A methionine on a surface loop is the landmark of this site on the Spiroplasma dUTP diphosphatase, an enzyme that hydrolyses dUTP. Aspartates lie to one side of it, and a second loop, bearing a phenylalanine, lies to the other. The binder is a helical miniprotein of 89 residues. All the structures here are models, and every effect on binding comes from calculation rather than experiment.

Target sequence: MLEKDQLLYLSKKQEELDSYIMNSQNLTLNDEIDNMKLVALLVELSEFINECRAFKFWSKKPPSDKSVILEEFVDGLHFIISIGNDIMYNFSNFEYKNNNNKDLNEWSIEVYNMVMNFYNFKSHKNYQIMFNSFLNCLRILNYTTEDVLDSYNLKNATNFKRQDNNY

Starting binder: YAEEIIKILEYIMGKVKSDKELYDLAERAYNLMEENGKDDRISEKEAQIIFKLLIRIKHKVKDPDVRKALKKVFELLQKILDAQEAADN

Predicted complex (target, then binder):
């Protein structure tokens, strides 16, 4: 699972991107943007779930390619790390725990619930529970930390380029 | 933990005194901790309000010394809540 130094790396890179975006859009953080980030996280989670296709009992189509699934996972990762930075969460305190979800459908229900739980009480503990739940799909998918870091760095570079083009 | 939070919030109030909005946010968090956080216990309702105030302060503050102090307040408040939960279980 992601180690302390890797989490601190992600936190630092995300802060750089967020500062760049906020300055480029001439924005200041506020309660409304906080809510927009949570909605964005929910949207990216849903796109990830949609590409995994585990809930589509009516379809025989296989999951999307690993690179597509990783891209959507990393889109969610960008927002969840950004949210942790906004509440000054100390990522060196994070300890990964297996939450025993047996499949992606159980995982999906759990992570939605933990996002709502954090919305209702934005403590560091509830953030940690939400982040831990989010990461547990990597165990179910058997994705490596290298997969995540490579995809994050590629997406991070793309996000800077999009901001330069005034998206 | 509570007494340390109160002292740090007092420090923050002094550092942001010229910014009325930041001062009011820090003062509100200070008052809530002093009134409701004694003996390192605080209700879930008051803790929710204080976390919201700290987040709003973090959004506006730029001074690195104040940001460092604020980070400590987040951590100490979570320690109070964790200790409460352990004692109640």
């Amino acid at each position: 699972m992601l180690e302390k130094d890797q989490l601190l790396y992600l936190s630092k890179k995300q802060e750089e991107l967020d500062s760049y975006i906020m300055n480029s859009q001439n924005l200041t953080l506020n309660d409304e943007i906080d809510n927009m980030k949570l909605v964005a996280l929910l949207v990216e989670l849903s796109e990830f779930i949609n590409e995994c296709r585990a809930f589509k009992f009516w379809s025989k189509k296989p999951p999307s390619d690993k690179s597509v699934i990783l891209e959507e996972f990393v889109d969610g990762l960008h927002f969840i790390i950004s949210i942790g930075n906004d509440i000054m969460y100390n990522f060196s305190n994070f300890e990964y725990k297996n939450n025993n979800n047996k499949d992606l459908n159980e995982w999906s229900i759990e992570v939605y619930n933990m996002v709502m739980n954090f919305y209702n009480f934005k403590s560091h503990k509830n953030y940690q529970i939400m982040f831990n739940s989010f990461l547990n799909c990597l165990r179910i998918l058997n994705y490596t930390t290298e997969d995540v870091l490579d995809s994050y760095n590629l997406k991070n570079a793309t996000n800077f380029k999009r901001q330069d083009n005034n998206y | 933990y509570a007494e340390e939070i109160i002292k740090i919030l007092e420090y923050i109030m002094g550092k942001v005194k010229s910014d009325k909005e930041l001062y009011d946010l820090a003062e509100r968090a200070y008052n809530l901790m002093e009134e409701n956080g004694k003996d390192d216990r605080i209700s879930e309702k008051e803790a929710q309000i204080i976390f919201k105030l700290l987040i709003r302060i973090k959004h506006k503050v730029k001074d690195p010394d104040v940001r460092k102090a604020l980070k400590k307040v987040f951590e100490l408040l979570q320690k109070i809540l964790d200790a409460q939960e352990a004692a109640d279980n």

The binder presents its third and fourth helices to the target. From the third, Glu44, Gln48 and Phe51 rest against target Phe121, and Ile55 meets Ile87 and Lys122. Further along, binder Arg56 and Lys58 form salt bridges with target Asp31 and Asp86, respectively, and His59 hydrogen-bonds to Asp34. From the fourth helix, Leu70, Lys71 and Phe74 gather around the target's methionine, Met88, while Gln78 hydrogen-bonds to the backbone of target His124 and Lys125. Each design is built on the best one so far, the incumbent, and compared with it. All mutations are in the binder.

The first design has tyrosine in place of Phe51, tyrosine in place of Lys58 and glutamine in place of Lys71. Predicted binding is reduced. Tyr51 keeps the phenylalanine's contacts, and Gln71 adds a hydrogen bond to the backbone of target Met88. Tyr58, however, cannot make the salt bridge to Asp86, and neighbouring binder His59 trades its bond to target Asp34 for one to the Asp86 backbone. The bulky ring at 58 may be disturbing this corner, but the mutations cannot be judged separately.

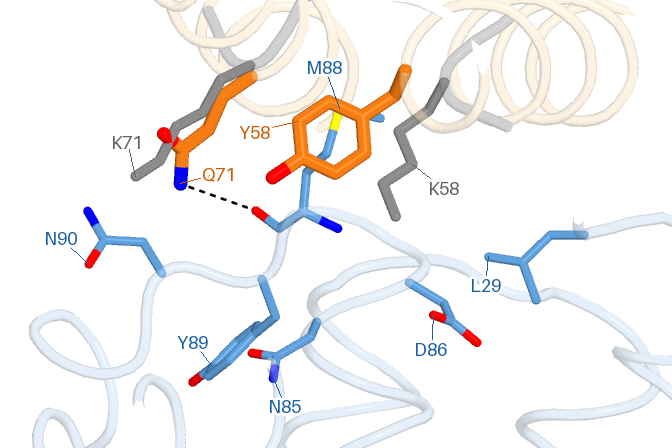
Tyrosine in place of Lys58 and glutamine in place of Lys71 near target Asp86, Met88 and Asn90, with old side chains gray, new ones orange and target residues blue. These views use one predicted model apiece and draw its polar contacts as dashes; only those that persist from model to model count as bonds in the text.

Glutamate in place of Gln48, on the third helix, brings a large predicted loss. The glutamine lies against target Phe121, whereas the variant has no reliable docked position. The side chains are nearly the same shape, so charge is the likely cause: a carboxylate is costly to strip of water, and an aromatic ring offers it little in return.

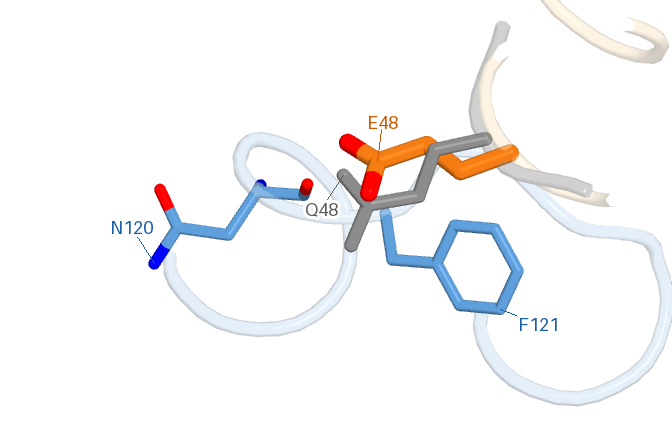
Glutamate in place of Gln48, beside target Asn120 and Phe121.

With methionine in place of Ala47, glycine in place of Arg67 and aspartate in place of Gln78, the modelled interface deteriorates. The binder can no longer be placed with confidence. Ala47 and Arg67 only graze target Phe121 and Met88, respectively, but Gln78 bonds to the backbone of His124 and Lys125. Aspartate is shorter and cannot donate a hydrogen bond, and glycine tends to loosen a helix, so there is more than one plausible culprit.

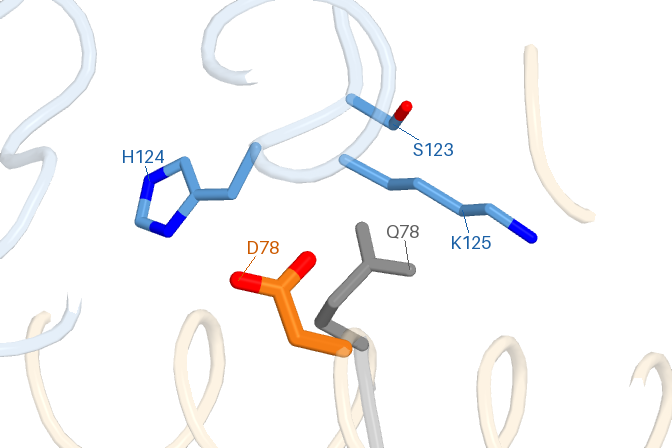
Aspartate in place of Gln78, next to target Ser123, His124 and Lys125.

Tryptophan in place of Phe51 gives a predicted gain. Where the phenylalanine touches target Phe121 and Ser123, the indole spreads along the loop from Phe121 through His124 and hydrogen-bonds to the backbone of Lys122. Binder Leu81 also reaches Phe121, although Phe74 loses target Ile87 and Glu75 loses its bond to Asn90. A broad ring with its own hydrogen-bond donor seems to suit a loop that offers both nonpolar surface and exposed backbone. This design becomes the incumbent.

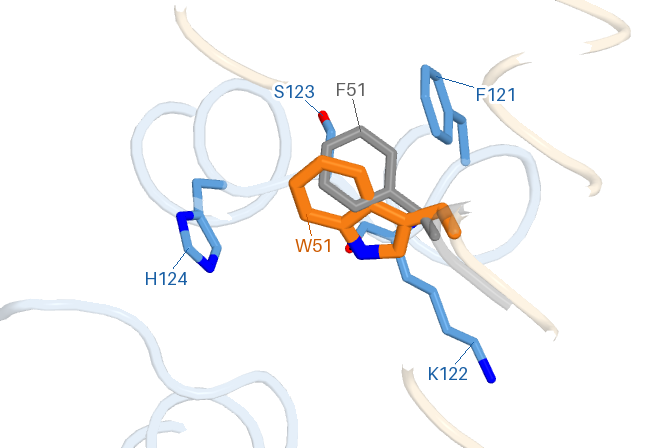
Tryptophan in place of Phe51, along target Phe121, Lys122, Ser123 and His124.

The next design puts glutamine in place of Arg67, on the fourth helix, and predicted binding is sharply reduced. Both side chains merely brush target Met88, so the contacts do not account for the result. The lost positive charge could matter near an acidic part of the target, but that is conjecture.

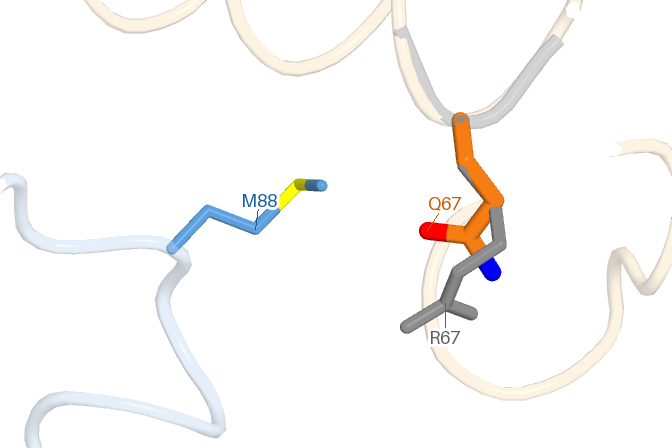
Glutamine in place of Arg67, near target Met88.

With alanine in place of Lys58, the modelled interface improves. In the incumbent, the lysine lies against target Asp86 and Met88 and hydrogen-bonds to the Asp86 backbone. Alanine keeps only the Met88 contact, and binder Arg67 now settles against that methionine too. A methyl group may let the helices fit more comfortably around Met88, while sparing the cost of confining a long, charged chain. Ala58 is carried forward with Trp51.

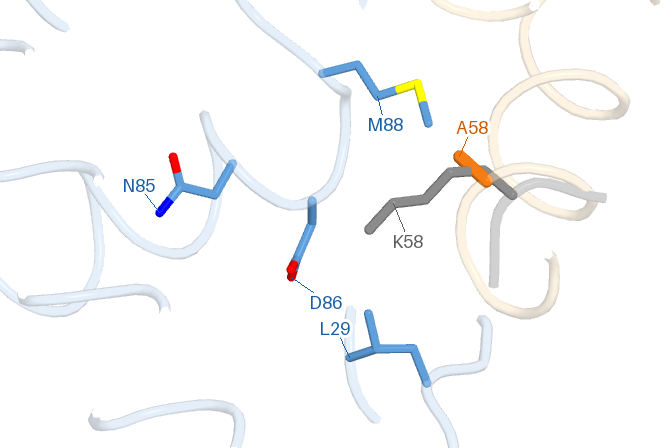
Alanine in place of Lys58, facing target Asp86 and Met88.

A large predicted loss follows from arginine in place of Phe74. The phenyl ring, on the fourth helix, sits between target Met88 and His124, and with arginine the modelling finds no convincing arrangement of the complex. A flexible, charged side chain is presumably a poor substitute in a largely nonpolar space.

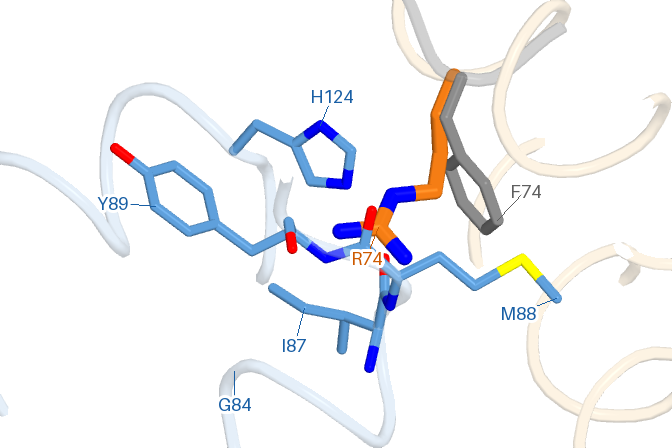
Arginine in place of Phe74, laid onto the earlier design's pose among target Ile87, Met88 and His124.

Leucine in place of Trp51 leaves predicted binding essentially unchanged. It retains target Phe121 and Ser123 but gives up Lys122, His124 and the backbone hydrogen bond. Binder Leu81 leaves Phe121, while Ala47 moves against it and Phe74 regains Ile87. This tempers the earlier reading: the indole's hydrogen bond is dispensable, at least with Ala58 present, and the neighbours may compensate for a smaller hydrophobic residue. The incumbent keeps Trp51.

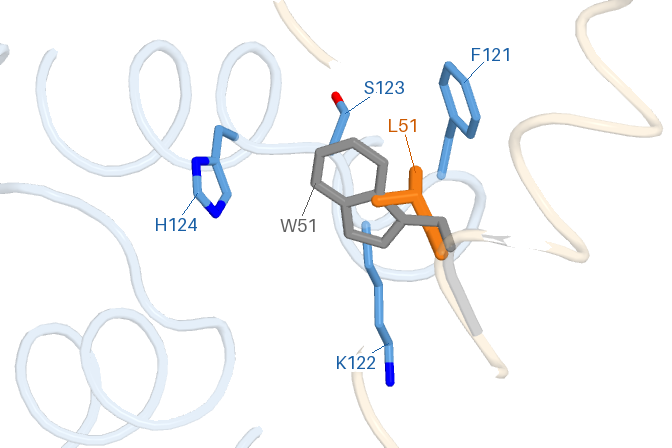
Leucine in place of Trp51, against the target loop from Phe121 to His124.

When the mutation is glutamine in place of Ala58, the modelled interface deteriorates severely. Glutamine still touches target Met88 and restores the hydrogen bond to the Asp86 backbone, but binder Ile55 comes away from target Ile87. The bond apparently does not repay the disturbance that a longer side chain causes to the surrounding packing.

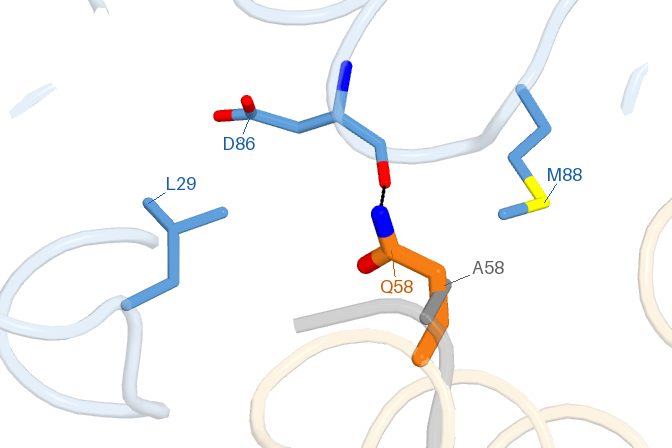
Glutamine in place of Ala58, near target Leu29, Asp86 and Met88.

Leucine in place of Ala58 produces a predicted loss. It too contacts target Met88, but binder Arg67 and Leu70 both lose the methionine, and a new hydrogen bond from Gln48 to the backbone of target Asn120 does not make up the difference. Lysine, glutamine and leucine all fare worse than alanine despite their different chemistry, which suggests that room is limited here.

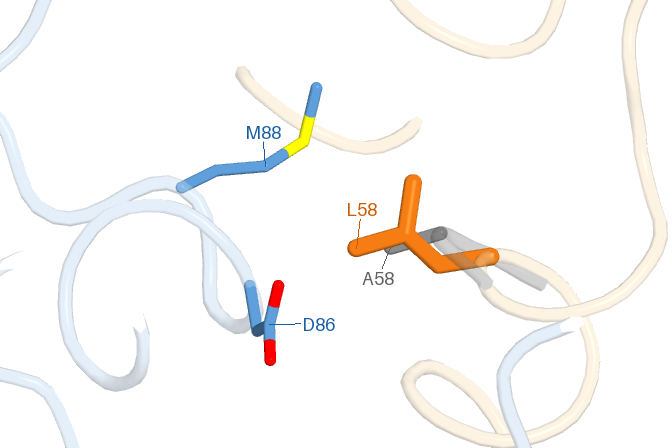
Leucine in place of Ala58, beside target Asp86 and Met88.

Another design combines isoleucine in place of Ala47, tyrosine in place of Ile55 and glutamine in place of Arg56, and the predicted loss is large. Ile47 finds no lasting partner on the target. Tyr55 keeps Ile87 but exchanges Lys122 for Asp86, and binder Trp51 loses its packing against Lys122 as well. Gln56 scarcely reaches Asp31, with which the arginine forms a salt bridge. Either the missing charge pair or the altered packing could be responsible.

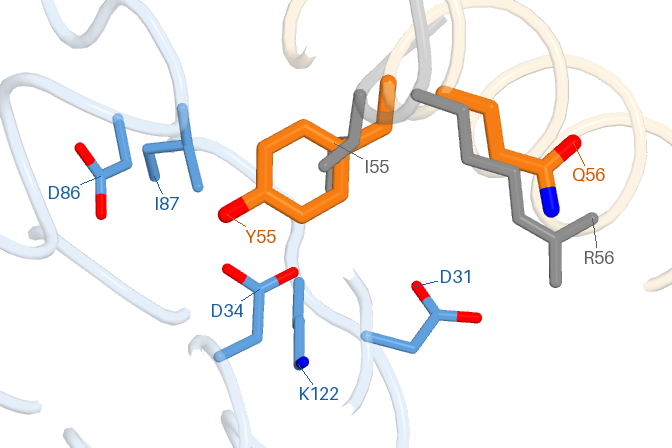
Tyrosine in place of Ile55 and glutamine in place of Arg56, with target Asp31, Asp34, Asp86, Ile87 and Lys122.

Predicted binding is greatly reduced by glutamine in place of His59, on the third helix. The amide preserves the hydrogen bond to target Asp34 and the contact with Leu29, but loses Asn30. Further away, binder Trp51 stops packing against Lys122, and Gln78 loses its bond to the His124 backbone. New salt bridges, from binder Arg56 to Asp34 and from binder Asp82 to Lys125, do not rescue it. The flat imidazole may help seat the whole binder in a way that the hydrogen bond alone cannot.

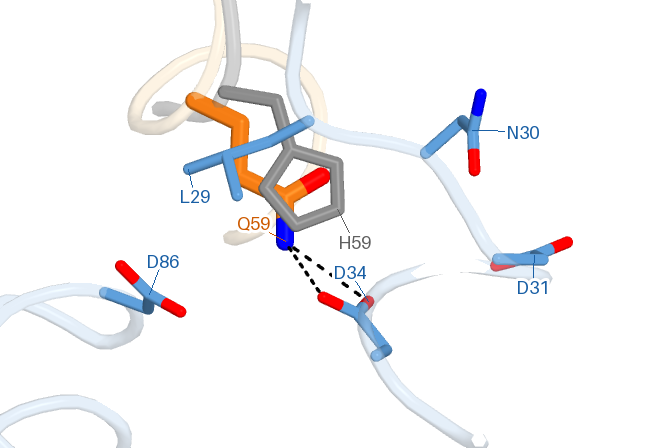
Glutamine in place of His59, among target Leu29, Asn30, Asp31 and Asp34.

Tyrosine in place of Leu70 causes a large predicted loss. The leucine, on the fourth helix, nestles against target Met88, while the variant yields no dependable model of the complex. A long, rigid ring with a polar tip probably fits poorly among the side chains surrounding the methionine.

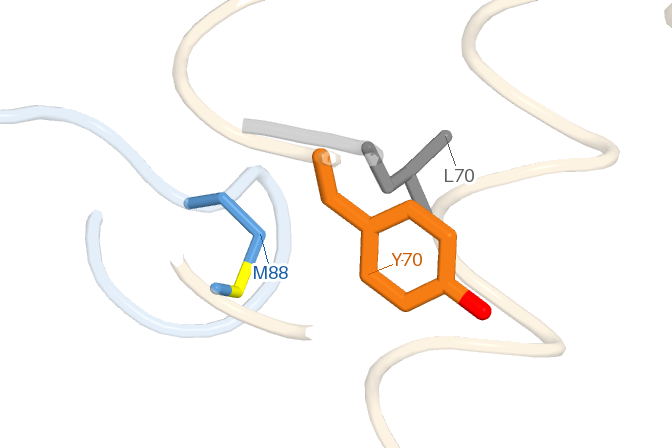
Tyrosine in place of Leu70, next to target Met88.

With tyrosine in place of Phe74, the modelled interface deteriorates badly. Only a hydroxyl is added to the ring that lies between target Met88 and His124, yet the binder's placement becomes uncertain. Taken with the arginine result, this suggests a snug site with no room or partner for a polar end group.

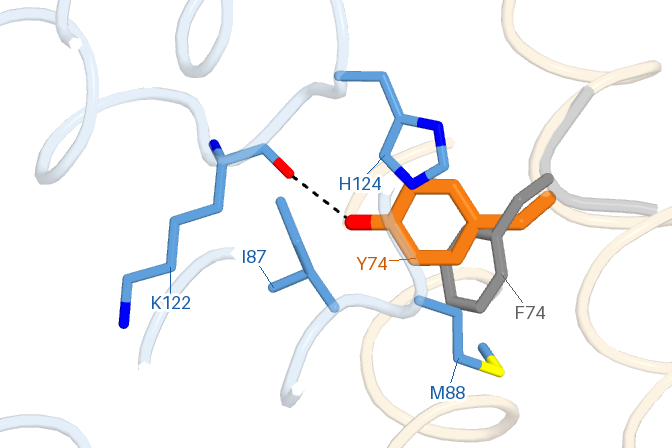
Tyrosine in place of Phe74, with target Ile87, Met88, Lys122 and His124.

Glutamate in place of Lys7, glycine in place of Asp40 and leucine in place of Lys72 together give a predicted gain. These positions lie on the first helix, a loop and the fourth helix, respectively, and none makes steady contact with the target before or after. Any benefit is presumably indirect, perhaps through the binder's own fold, and no single mutation can take the credit. All three are kept.

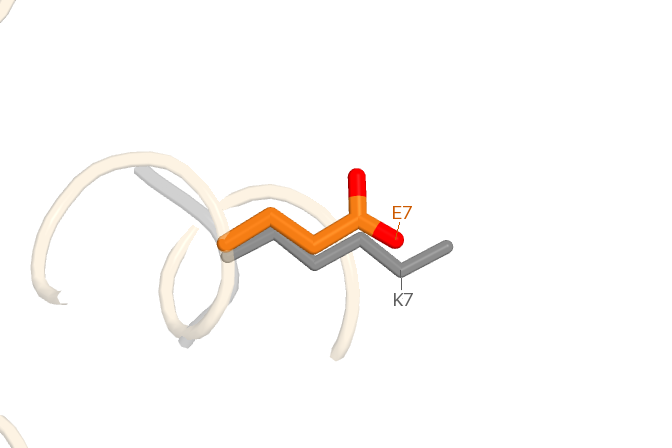
Glutamate in place of Lys7, with no target residue close enough to be drawn.

That design is the best of the run, carrying Glu7, Gly40, Trp51, Ala58 and Leu72. Its predicted binding is much improved over the start, and its interface is modelled with confidence.

Final binder: YAEEIIEILEYIMGKVKSDKELYDLAERAYNLMEENGKDGRISEKEAQIIWKLLIRIAHKVKDPDVRKALKLVFELLQKILDAQEAADN

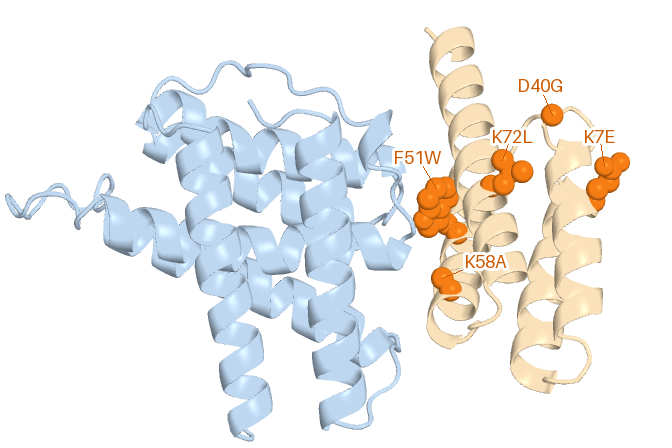
The whole final complex, with the target pale blue, the binder pale orange and the side chains that differ from the start as orange spheres.

The predictions favor a close, largely nonpolar fit around target Met88, with a small residue at binder position 58, leucine at 70 and phenylalanine at 74. Arginine at 67 is also preferred to glutamine, for reasons that remain unclear. Along the Phe121 loop, they favor neutral glutamine at 48 and a hydrophobic residue at 51, where tryptophan improves on phenylalanine and leucine does about as well as tryptophan. At the acidic edge, they favor histidine at 59, bonded to Asp34. The best model also retains binder Ile55 against Ile87, Arg56 paired with Asp31, Gln78 on the His124 and Lys125 backbone, and Glu85 paired with Lys125, though none of these is tested alone. The changes to avoid are a negative charge at 48, bulk at 58 or 70, and a polar tip at 74. An extra hydrogen bond or salt bridge appears to be worth little on this target when the packing around it suffers.